# Edits to a minibinder against a FIMAH domain-containing protein

The target was a FIMAH domain-containing protein from Bacillales.

Target sequence: MTDLKTLVDDYAERGEIANDRAVHSLQVHLTAVERFEGQALADKVVKHMTSFIQLLDYQKEQGFMSEQAHAALKGEAEALMGQW

Starting binder sequence: MKKKKEKKKEEYDKKILIRNMENMLEDFEDESGDEEVAEIVKKIEKIIEKAKNEERLLDYYFLFQKFYEIFLKDPNVDPKELLKILLKEMEKHQ

Structure prediction before any mutation:
Amino acid sequence: MTDLKTLVDDYAERGEIANDRAVHSLQVHLTAVERFEGQALADKVVKHMTSFIQLLDYQKEQGFMSEQAHAALKGEAEALMGQW
Amino acid sequence: MKKKKEKKKEEYDKKILIRNMENMLEDFEDESGDEEVAEIVKKIEKIIEKAKNEERLLDYYFLFQKFYEIFLKDPNVDPKELLKILLKEMEKHQ
């Protein structure tokens, strides 16, 4: 999970995620995933990774996220979710 | 033309916000299993359902994230007490 949190911060520093509130919303969901990974609760990991992907779609549609950031973050999220 | 596209986008965006809030509520309820918590969750869901526009839902969503972050990070805080406070805050903005 740390790699995905870092990737979000990297895109935010590059200006590809519009504002701090959008970045924070993503990080809250990833913190939930991180907690449930530590508990080995696969159902909750998948649920919150799905929520994270939906939030990525939301932020792209709102114009807060570049297409490049959206594609990279969604692809990484889907890959991690598939391990569970 | 613009208004039709914005209404369709707003309806889709509202569904995403609602689903994410419901997912957070499940986590609160799973941690408690208490009948009182179940009643609080039902009241919160009713307030979310009555929200008429994306701006109100977004206000609720940010409030949810604030309380949910506390729930995630502070093992000493009672999830039921967090939900009670969240409900009171949401009722103020109905």
């Amino acid at each position: 999970m740390t790699d995905l949190k870092t990737l979000v911060d990297d895109y935010a520093e590059r200006g590809e995620i519009a504002n701090d509130r959008a970045v924070h919303s993503l990080q809250v969901h990833l913190t939930a995933v991180e907690r449930f990974e530590g508990q080995a609760l696969a159902d909750k990991v998948v649920k919150h990774m799905t929520s994270f992907i939906q939030l990525l779609d939301y932020q792209k549609e709102q114009g807060f996220m570049s297409e490049q950031a959206h594609a990279a973050l969604k692809g990484e999220a889907e890959a991690l979710m598939g391990q569970w | 033309m613009k208004k039709k596209k914005e209404k369709k986008k707003e309806e889709y965006d509202k569904k995403i916000l609602i689903r994410n809030m419901e997912n957070m509520l499940e986590d609160f309820e799973d941690e408690s299993g208490d009948e009182e918590v179940a009643e609080i969750v039902k009241k919160i869901e009713k307030i979310i359902e009555k929200a008429k526009n994306e701006e109100r839902l977004l206000d609720y969503y940010f409030l949810f994230q604030k309380f949910y972050e506390i729930f995630l990070k502070d093992p000493n805080v009672d999830p039921k007490e967090l939900l009670k406070i969240l409900l009171k805050e949401m009722e103020k903005h109905q």

All structures and binding outcomes described here were computed, and none should be taken as an experimental result.

## K9Q and R19W

The first design carried K9Q and R19W in binder helix 1, and predicted binding was essentially unchanged. Gln9 lay against target Glu61 as lysine had. Trp19 made fuller contact with target Gln54 than arginine, while binder Glu54 lost its hydrogen bond to target Tyr58. The starting sequence remained the reference, the best design so far and the basis for further edits.

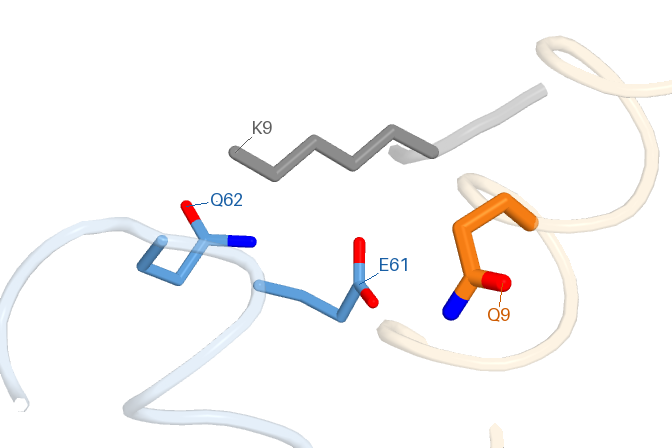
K9Q near target Glu61 and Gln62, with the old side chain in gray, the new in orange and target residues in blue. These views use one predicted model apiece and draw its polar contacts as dashes; the text goes by what most predictions agree on, which may be fewer bonds.

## Y12R and L17F

With Y12R and L17F, both in helix 1, predicted affinity was higher, and this design became the reference. Tyr12 had only grazed target Asp57, whereas Arg12 formed a salt bridge with target Glu61. Phe17 replaced leucine against target Tyr58. Binder Asp13 lost its hydrogen bond to target Gln62 and lay near the like-charged Glu61. The new charge pair or the aromatic contact may have outweighed this, but their contributions were not separated.

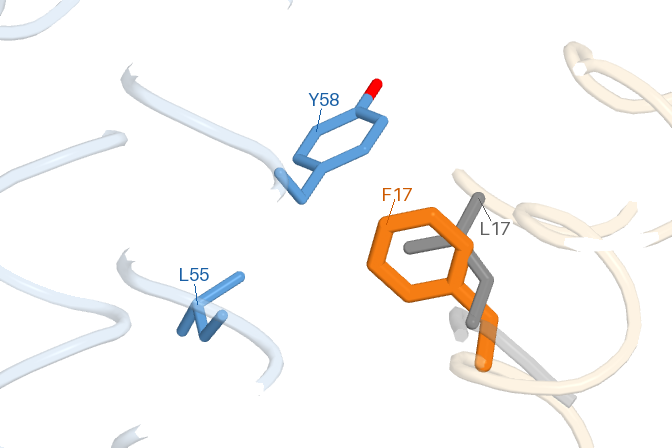
L17F with target Leu55 and Tyr58.

## L72E

L72E, in helix 3, was strongly disfavored by the calculation. Leucine had rested on target Thr31, Ala32 and Arg35. Glutamate kept the Ala32 contact and formed a salt bridge and backbone hydrogen bond with Arg35, but binder Glu31 lost its own bridge to that arginine. The edit thus appeared to exchange one salt bridge for another while placing a charge on a patch better suited to leucine.

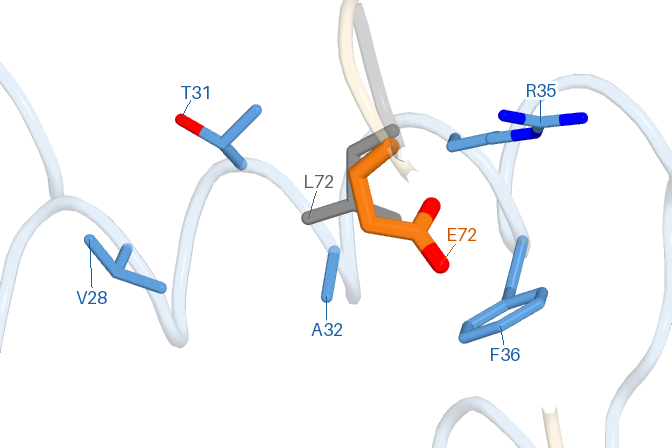
L72E with target Val28, Thr31, Ala32, Arg35 and Phe36.

## D27N and D30E

Predicted affinity was much lower with D27N and D30E in helix 1. Asp27 had bridged target Lys44 and Lys47, hydrogen-bonded to His48 and touched Phe36. Asn27 stayed by Phe36 and hydrogen-bonded to Lys44 and His48, but could form neither salt bridge, while Glu30 preserved the bridge from position 30 to Lys44. Binder Asn23, Gln65 and Tyr68 also lost hydrogen bonds. The missing charge was the likelier cause, although the pairing left this uncertain.

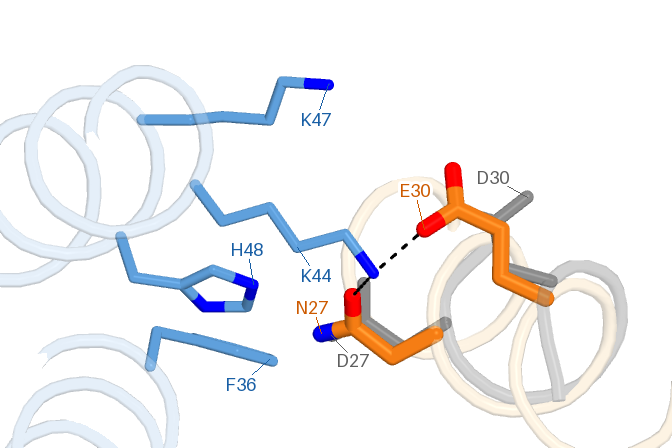
D27N and D30E with target Phe36, Lys44, Lys47 and His48.

## Q65N

Q65N, in helix 3, improved predicted binding and was carried forward. Glutamine had touched target Ser25 and Val28 and hydrogen-bonded to both the side chain and backbone of Ser25. Asparagine kept only a hydrogen bond to Ser25, and binder Asn23 lost one to target Ser51. However, binder Tyr61, Tyr68 and Glu69 gained contacts with target Ser25, Val28 and His24, respectively, suggesting that the shorter amide let its neighbors settle closer.

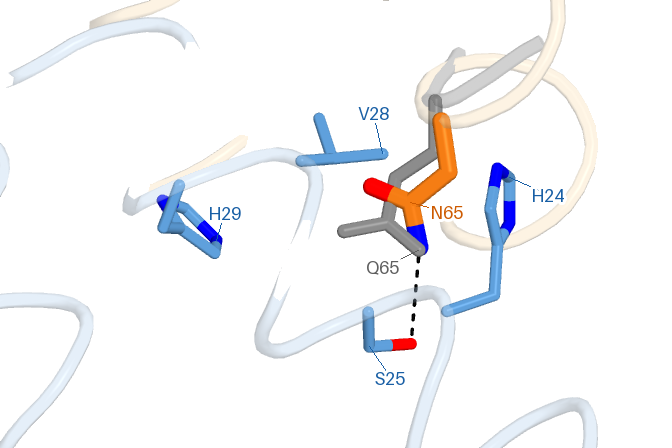
Q65N with target His24, Ser25, Val28 and His29.

## Y68S

The calculation strongly disfavored Y68S in helix 3. Tyrosine had covered target Val28, Ala32 and His48 and hydrogen-bonded to the histidine, whereas serine only brushed His24 and Val28. The binder shifted, with its Phe17 moving from target Tyr58 to Arg21. The large ring probably helped to seat the helix.

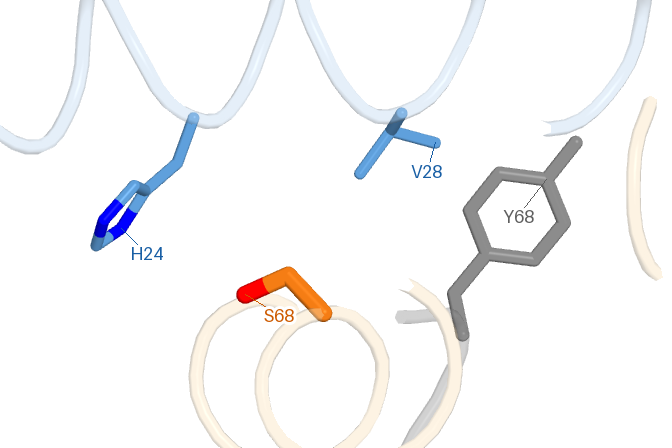
Y68S with target His24 and Val28, the old binder superimposed on the new pose.

## I16L and P79I

The design combining I16L in helix 1 with P79I in helix 4 was favored by the calculation and became the reference. Leu16 lay against target Gln54 as isoleucine had, neither residue at position 79 held a steady target contact, and binder Lys73 lost contact with target Thr31. These contacts did not explain the gain. Either substitution might have stabilized its helix, but neither was tested alone.

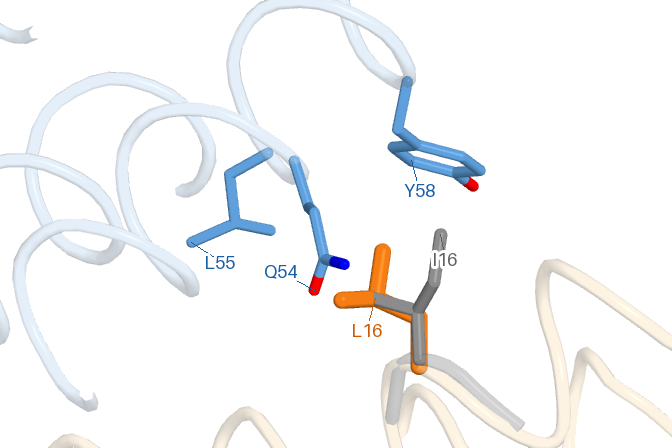
I16L with target Gln54, Leu55 and Tyr58.

## D27N and Y61I

D27N, paired with Y61I in helix 3, sharply reduced predicted binding. The binder could not be placed reliably, so the new contacts were unknown. The edits removed both the charge facing target Lys44 and Lys47 and the tyrosine that touched target Ser25 and Leu55 and hydrogen-bonded to His29. This second setback with Asn27 again implicated the charge, without isolating it.

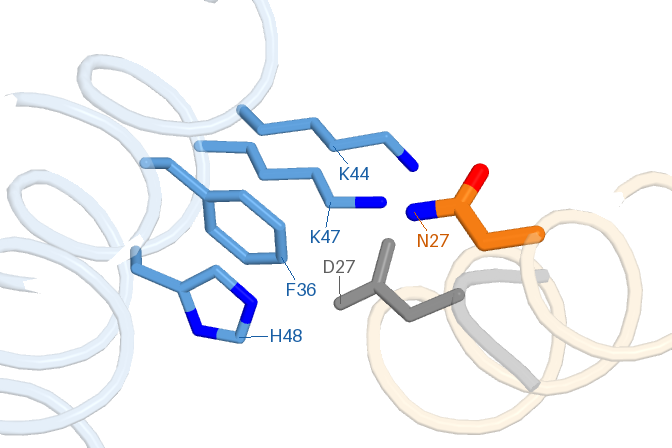
D27N with target Phe36, Lys44, Lys47 and His48, the variant superimposed on the earlier design's pose.

## R19G and Y61F

R19G and Y61F left predicted affinity about the same, and neither was kept. Gly19 gave up the arginine's hydrogen bond to target Gln54. Phe61 lost the tyrosine's bond to target His29 but lay against Ser25, His29 and Leu55. Binder Asn20 and Asn23 gained hydrogen bonds to target His29 and Ser51, respectively, perhaps compensating for the losses.

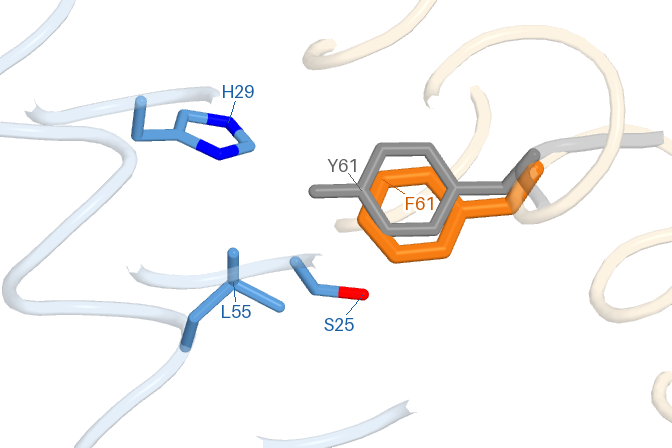
Y61F with target Ser25, His29 and Leu55.

## K2N

Predicted binding was effectively unchanged by K2N, at the start of helix 1. Neither residue engaged the target steadily, and a new contact between binder Lys9 and target Glu61 brought no evident benefit.

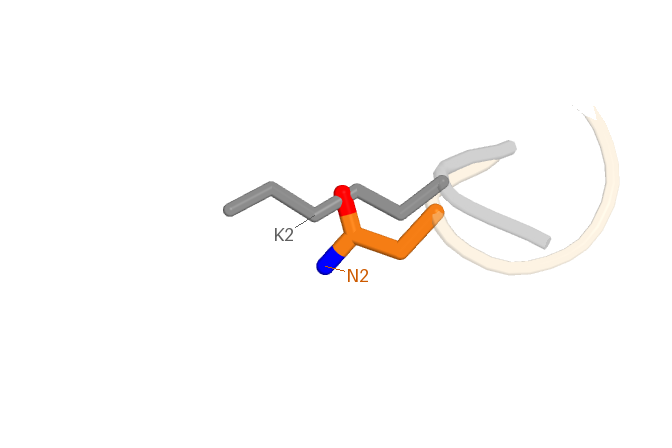
K2N, with no target residue close enough to be drawn.

## K8E

K8E, also in helix 1, made no appreciable difference to predicted affinity. Neither side chain maintained a target contact, which probably explained why the charge reversal was tolerated.

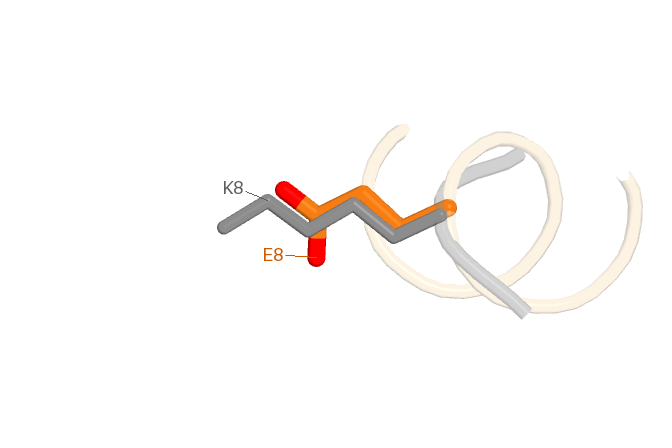
K8E, with no target residue near enough to show.

## K9R and L72F

Together, K9R and L72F gave a much lower predicted affinity. Arg9, like lysine, only skimmed target Glu61. Phe72 extended beyond the leucine's contacts with target Thr31 and Ala32 to reach Arg35 and Phe36, while binder Phe71 no longer rested against Arg35. Crowding by the larger ring was a plausible cause, though an effect of K9R could not be excluded.

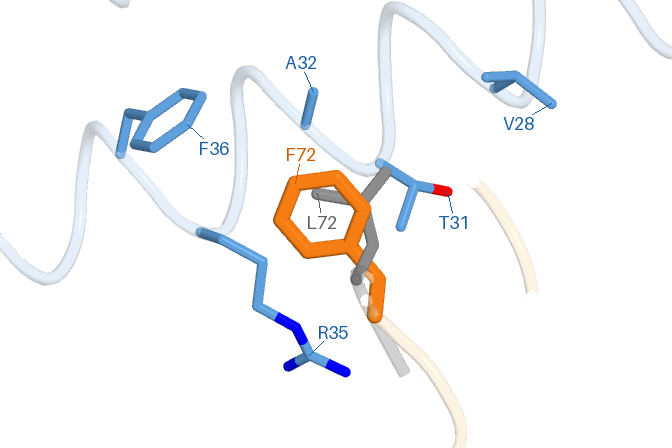
L72F with target Val28, Thr31, Ala32, Arg35 and Phe36.

## D13Q and L58I

D13Q in helix 1 and L58I in helix 3 were heavily disfavored by the calculation, which found no dependable binding arrangement. Asp13 had lain against target Tyr58, close to Glu61, and binder Leu58 had only grazed that tyrosine. The longer glutamine or the β-branched isoleucine might have fitted poorly, but the cause remained unresolved.

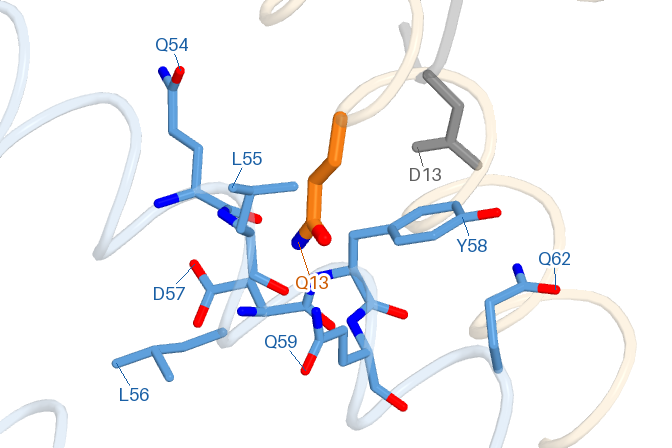
D13Q with target Gln54, Leu55, Leu56, Asp57, Tyr58, Gln59 and Gln62, the variant superimposed on the earlier design's pose.

## F71E and L72R

Predicted binding was greatly reduced by F71E and L72R in helix 3. Phe71 had lain against target Arg35 and made a backbone hydrogen bond with it; Glu71 instead touched and hydrogen-bonded to target Thr31. Arg72 lost the leucine's contacts with Thr31 and Ala32. The pose shifted, breaking the salt bridge from binder Arg12 to target Glu61, although binder Lys9 formed one instead. Two charged residues apparently could not replace this hydrophobic pair.

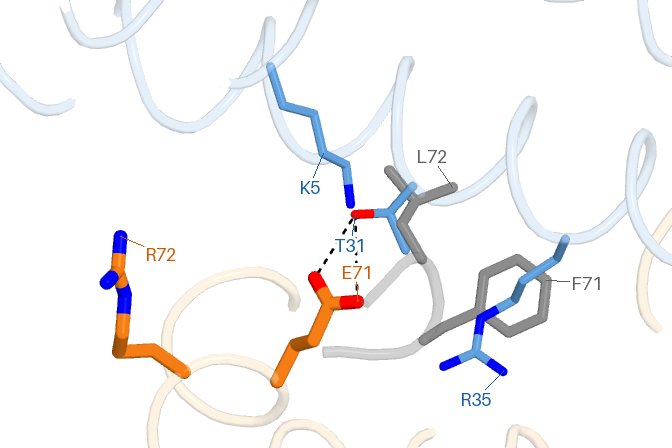
F71E and L72R with target Lys5, Thr31 and Arg35, the old binder superimposed on the new pose.

## Y61M and E69Q

With Y61M and E69Q in helix 3, predicted affinity stayed level with the reference. Met61 made only slight contact with target Ser25 and Leu55 and lacked the hydrogen bond to His29, while binder Leu16 gained contact with Leu55. Gln69 lost touch with target Val28 but retained the hydrogen bond to His24, which seemed not to need a charged partner.

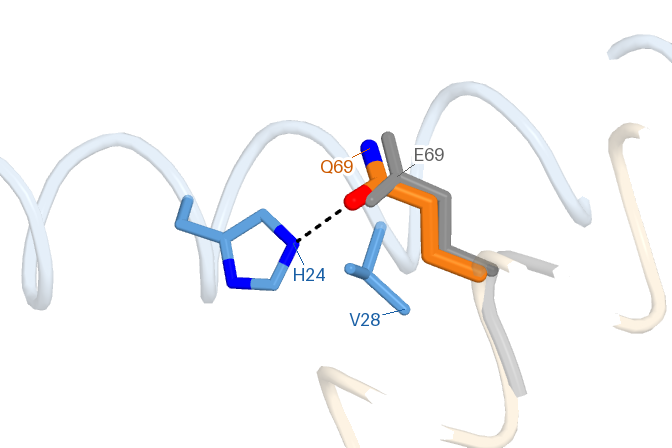
E69Q with target His24 and Val28.

## I85K

I85K, in helix 4, was neither favored nor disfavored by the calculation. Neither isoleucine nor lysine made a lasting target contact, consistent with a position outside the interface.

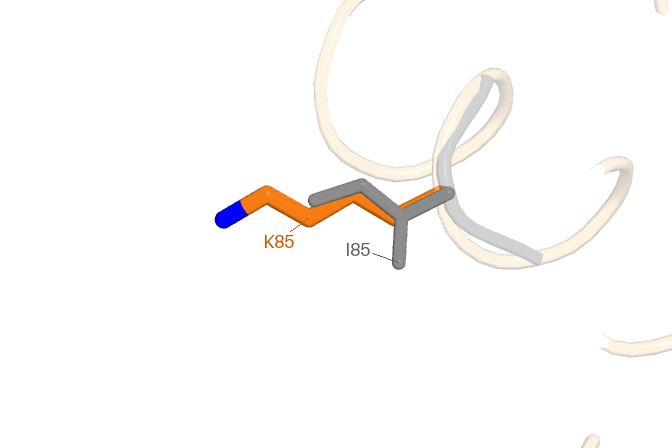
I85K, with no target residue within drawing range.

## D27G

D27G lowered predicted affinity, though less severely than the paired edits containing D27N. Glycine lost all the aspartate's contacts with target Phe36, Lys44, Lys47 and His48, and binder Tyr68 lost its His48 hydrogen bond and Ala32 contact. A new salt bridge between binder Asp59 and target Arg21 did not make up the deficit. This single edit showed that Asp27 mattered in the model, although glycine could also have weakened the helix.

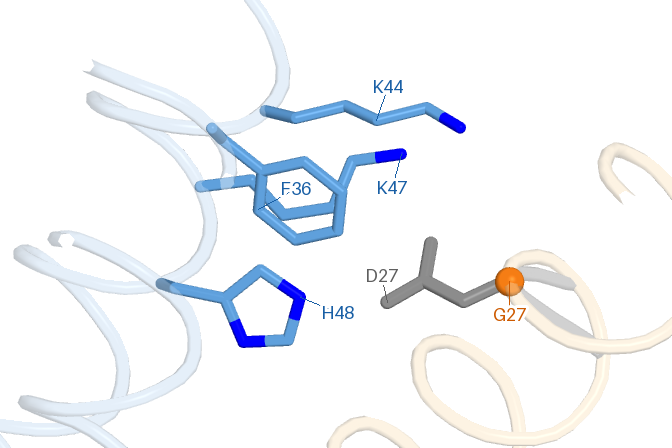
D27G with target Phe36, Lys44, Lys47 and His48.

## D13S and R19K

D13S and R19K produced no clear change in predicted binding and were not retained. Ser13 kept the contact with target Tyr58 without placing a negative charge beside Glu61. Lys19 lost the hydrogen bond to target Gln54, only brushing it and Thr50, while binder Lys9 gained contact with Glu61. Neither original side chain appeared essential, so loss of charge alone was unlikely to explain the earlier result with D13Q.

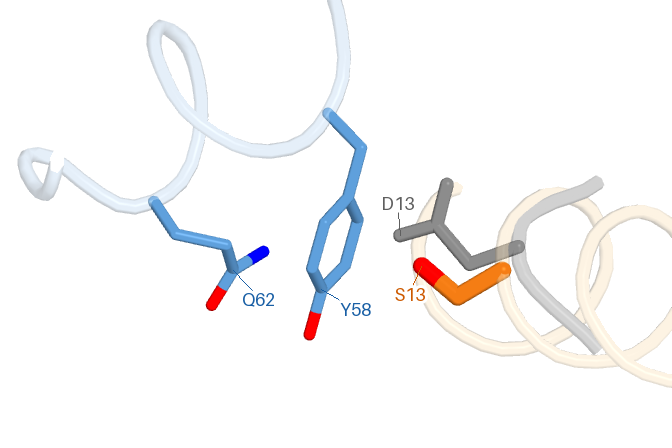
D13S with target Tyr58 and Gln62.

## The resulting design

The best design carried Y12R, I16L, L17F, Q65N and P79I. Its predicted binding was greatly improved over the start, and its interface was modelled with confidence.

Final binder sequence: MKKKKEKKKEERDKKLFIRNMENMLEDFEDESGDEEVAEIVKKIEKIIEKAKNEERLLDYYFLFNKFYEIFLKDPNVDIKELLKILLKEMEKHQ

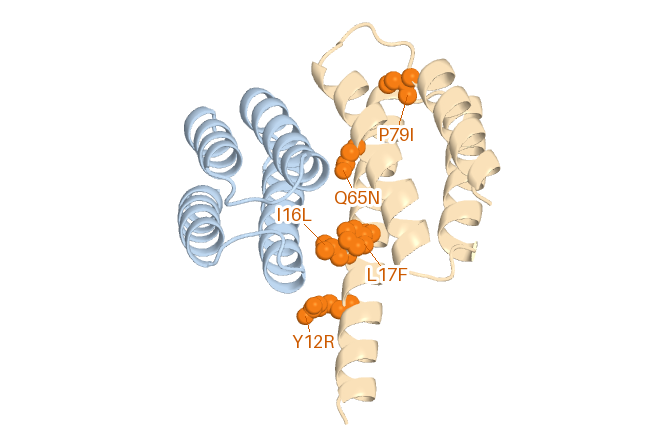
The whole final complex, with the target in pale blue, the binder in pale orange and side chains differing from the start as orange spheres.

## What the target wants from a binder

Along binder helix 1, the predictions favored acidic residues facing target Arg35, Lys44 and Lys47. Asp27 was best supported, as every design replacing it fared worse; Glu26, Asp30 and Glu31 supplied further salt bridges. Earlier in the helix, they favored Arg12 opposite target Glu61 together with Phe17 against target Tyr58. Leu16, beside target Gln54, was favored jointly with the noncontacting Ile79.

Along helix 3, they favored a short amide at position 65 for target Ser25, a large ring such as Tyr68 over target Val28, Ala32 and His48, and Phe71 and Leu72 against target Thr31, Ala32 and Arg35. Position 61 tolerated phenylalanine or methionine and position 69 glutamine, each within a paired edit. Positions 2, 8, 19 and 85 were permissive toward the substitutions tried.

The predictions argued against removing the charge at position 27, shrinking Tyr68, introducing charge or extra bulk at position 72, and combining D13Q with L58I. An added salt bridge or wider contact did not by itself improve predicted binding, particularly where neighboring interactions were lost.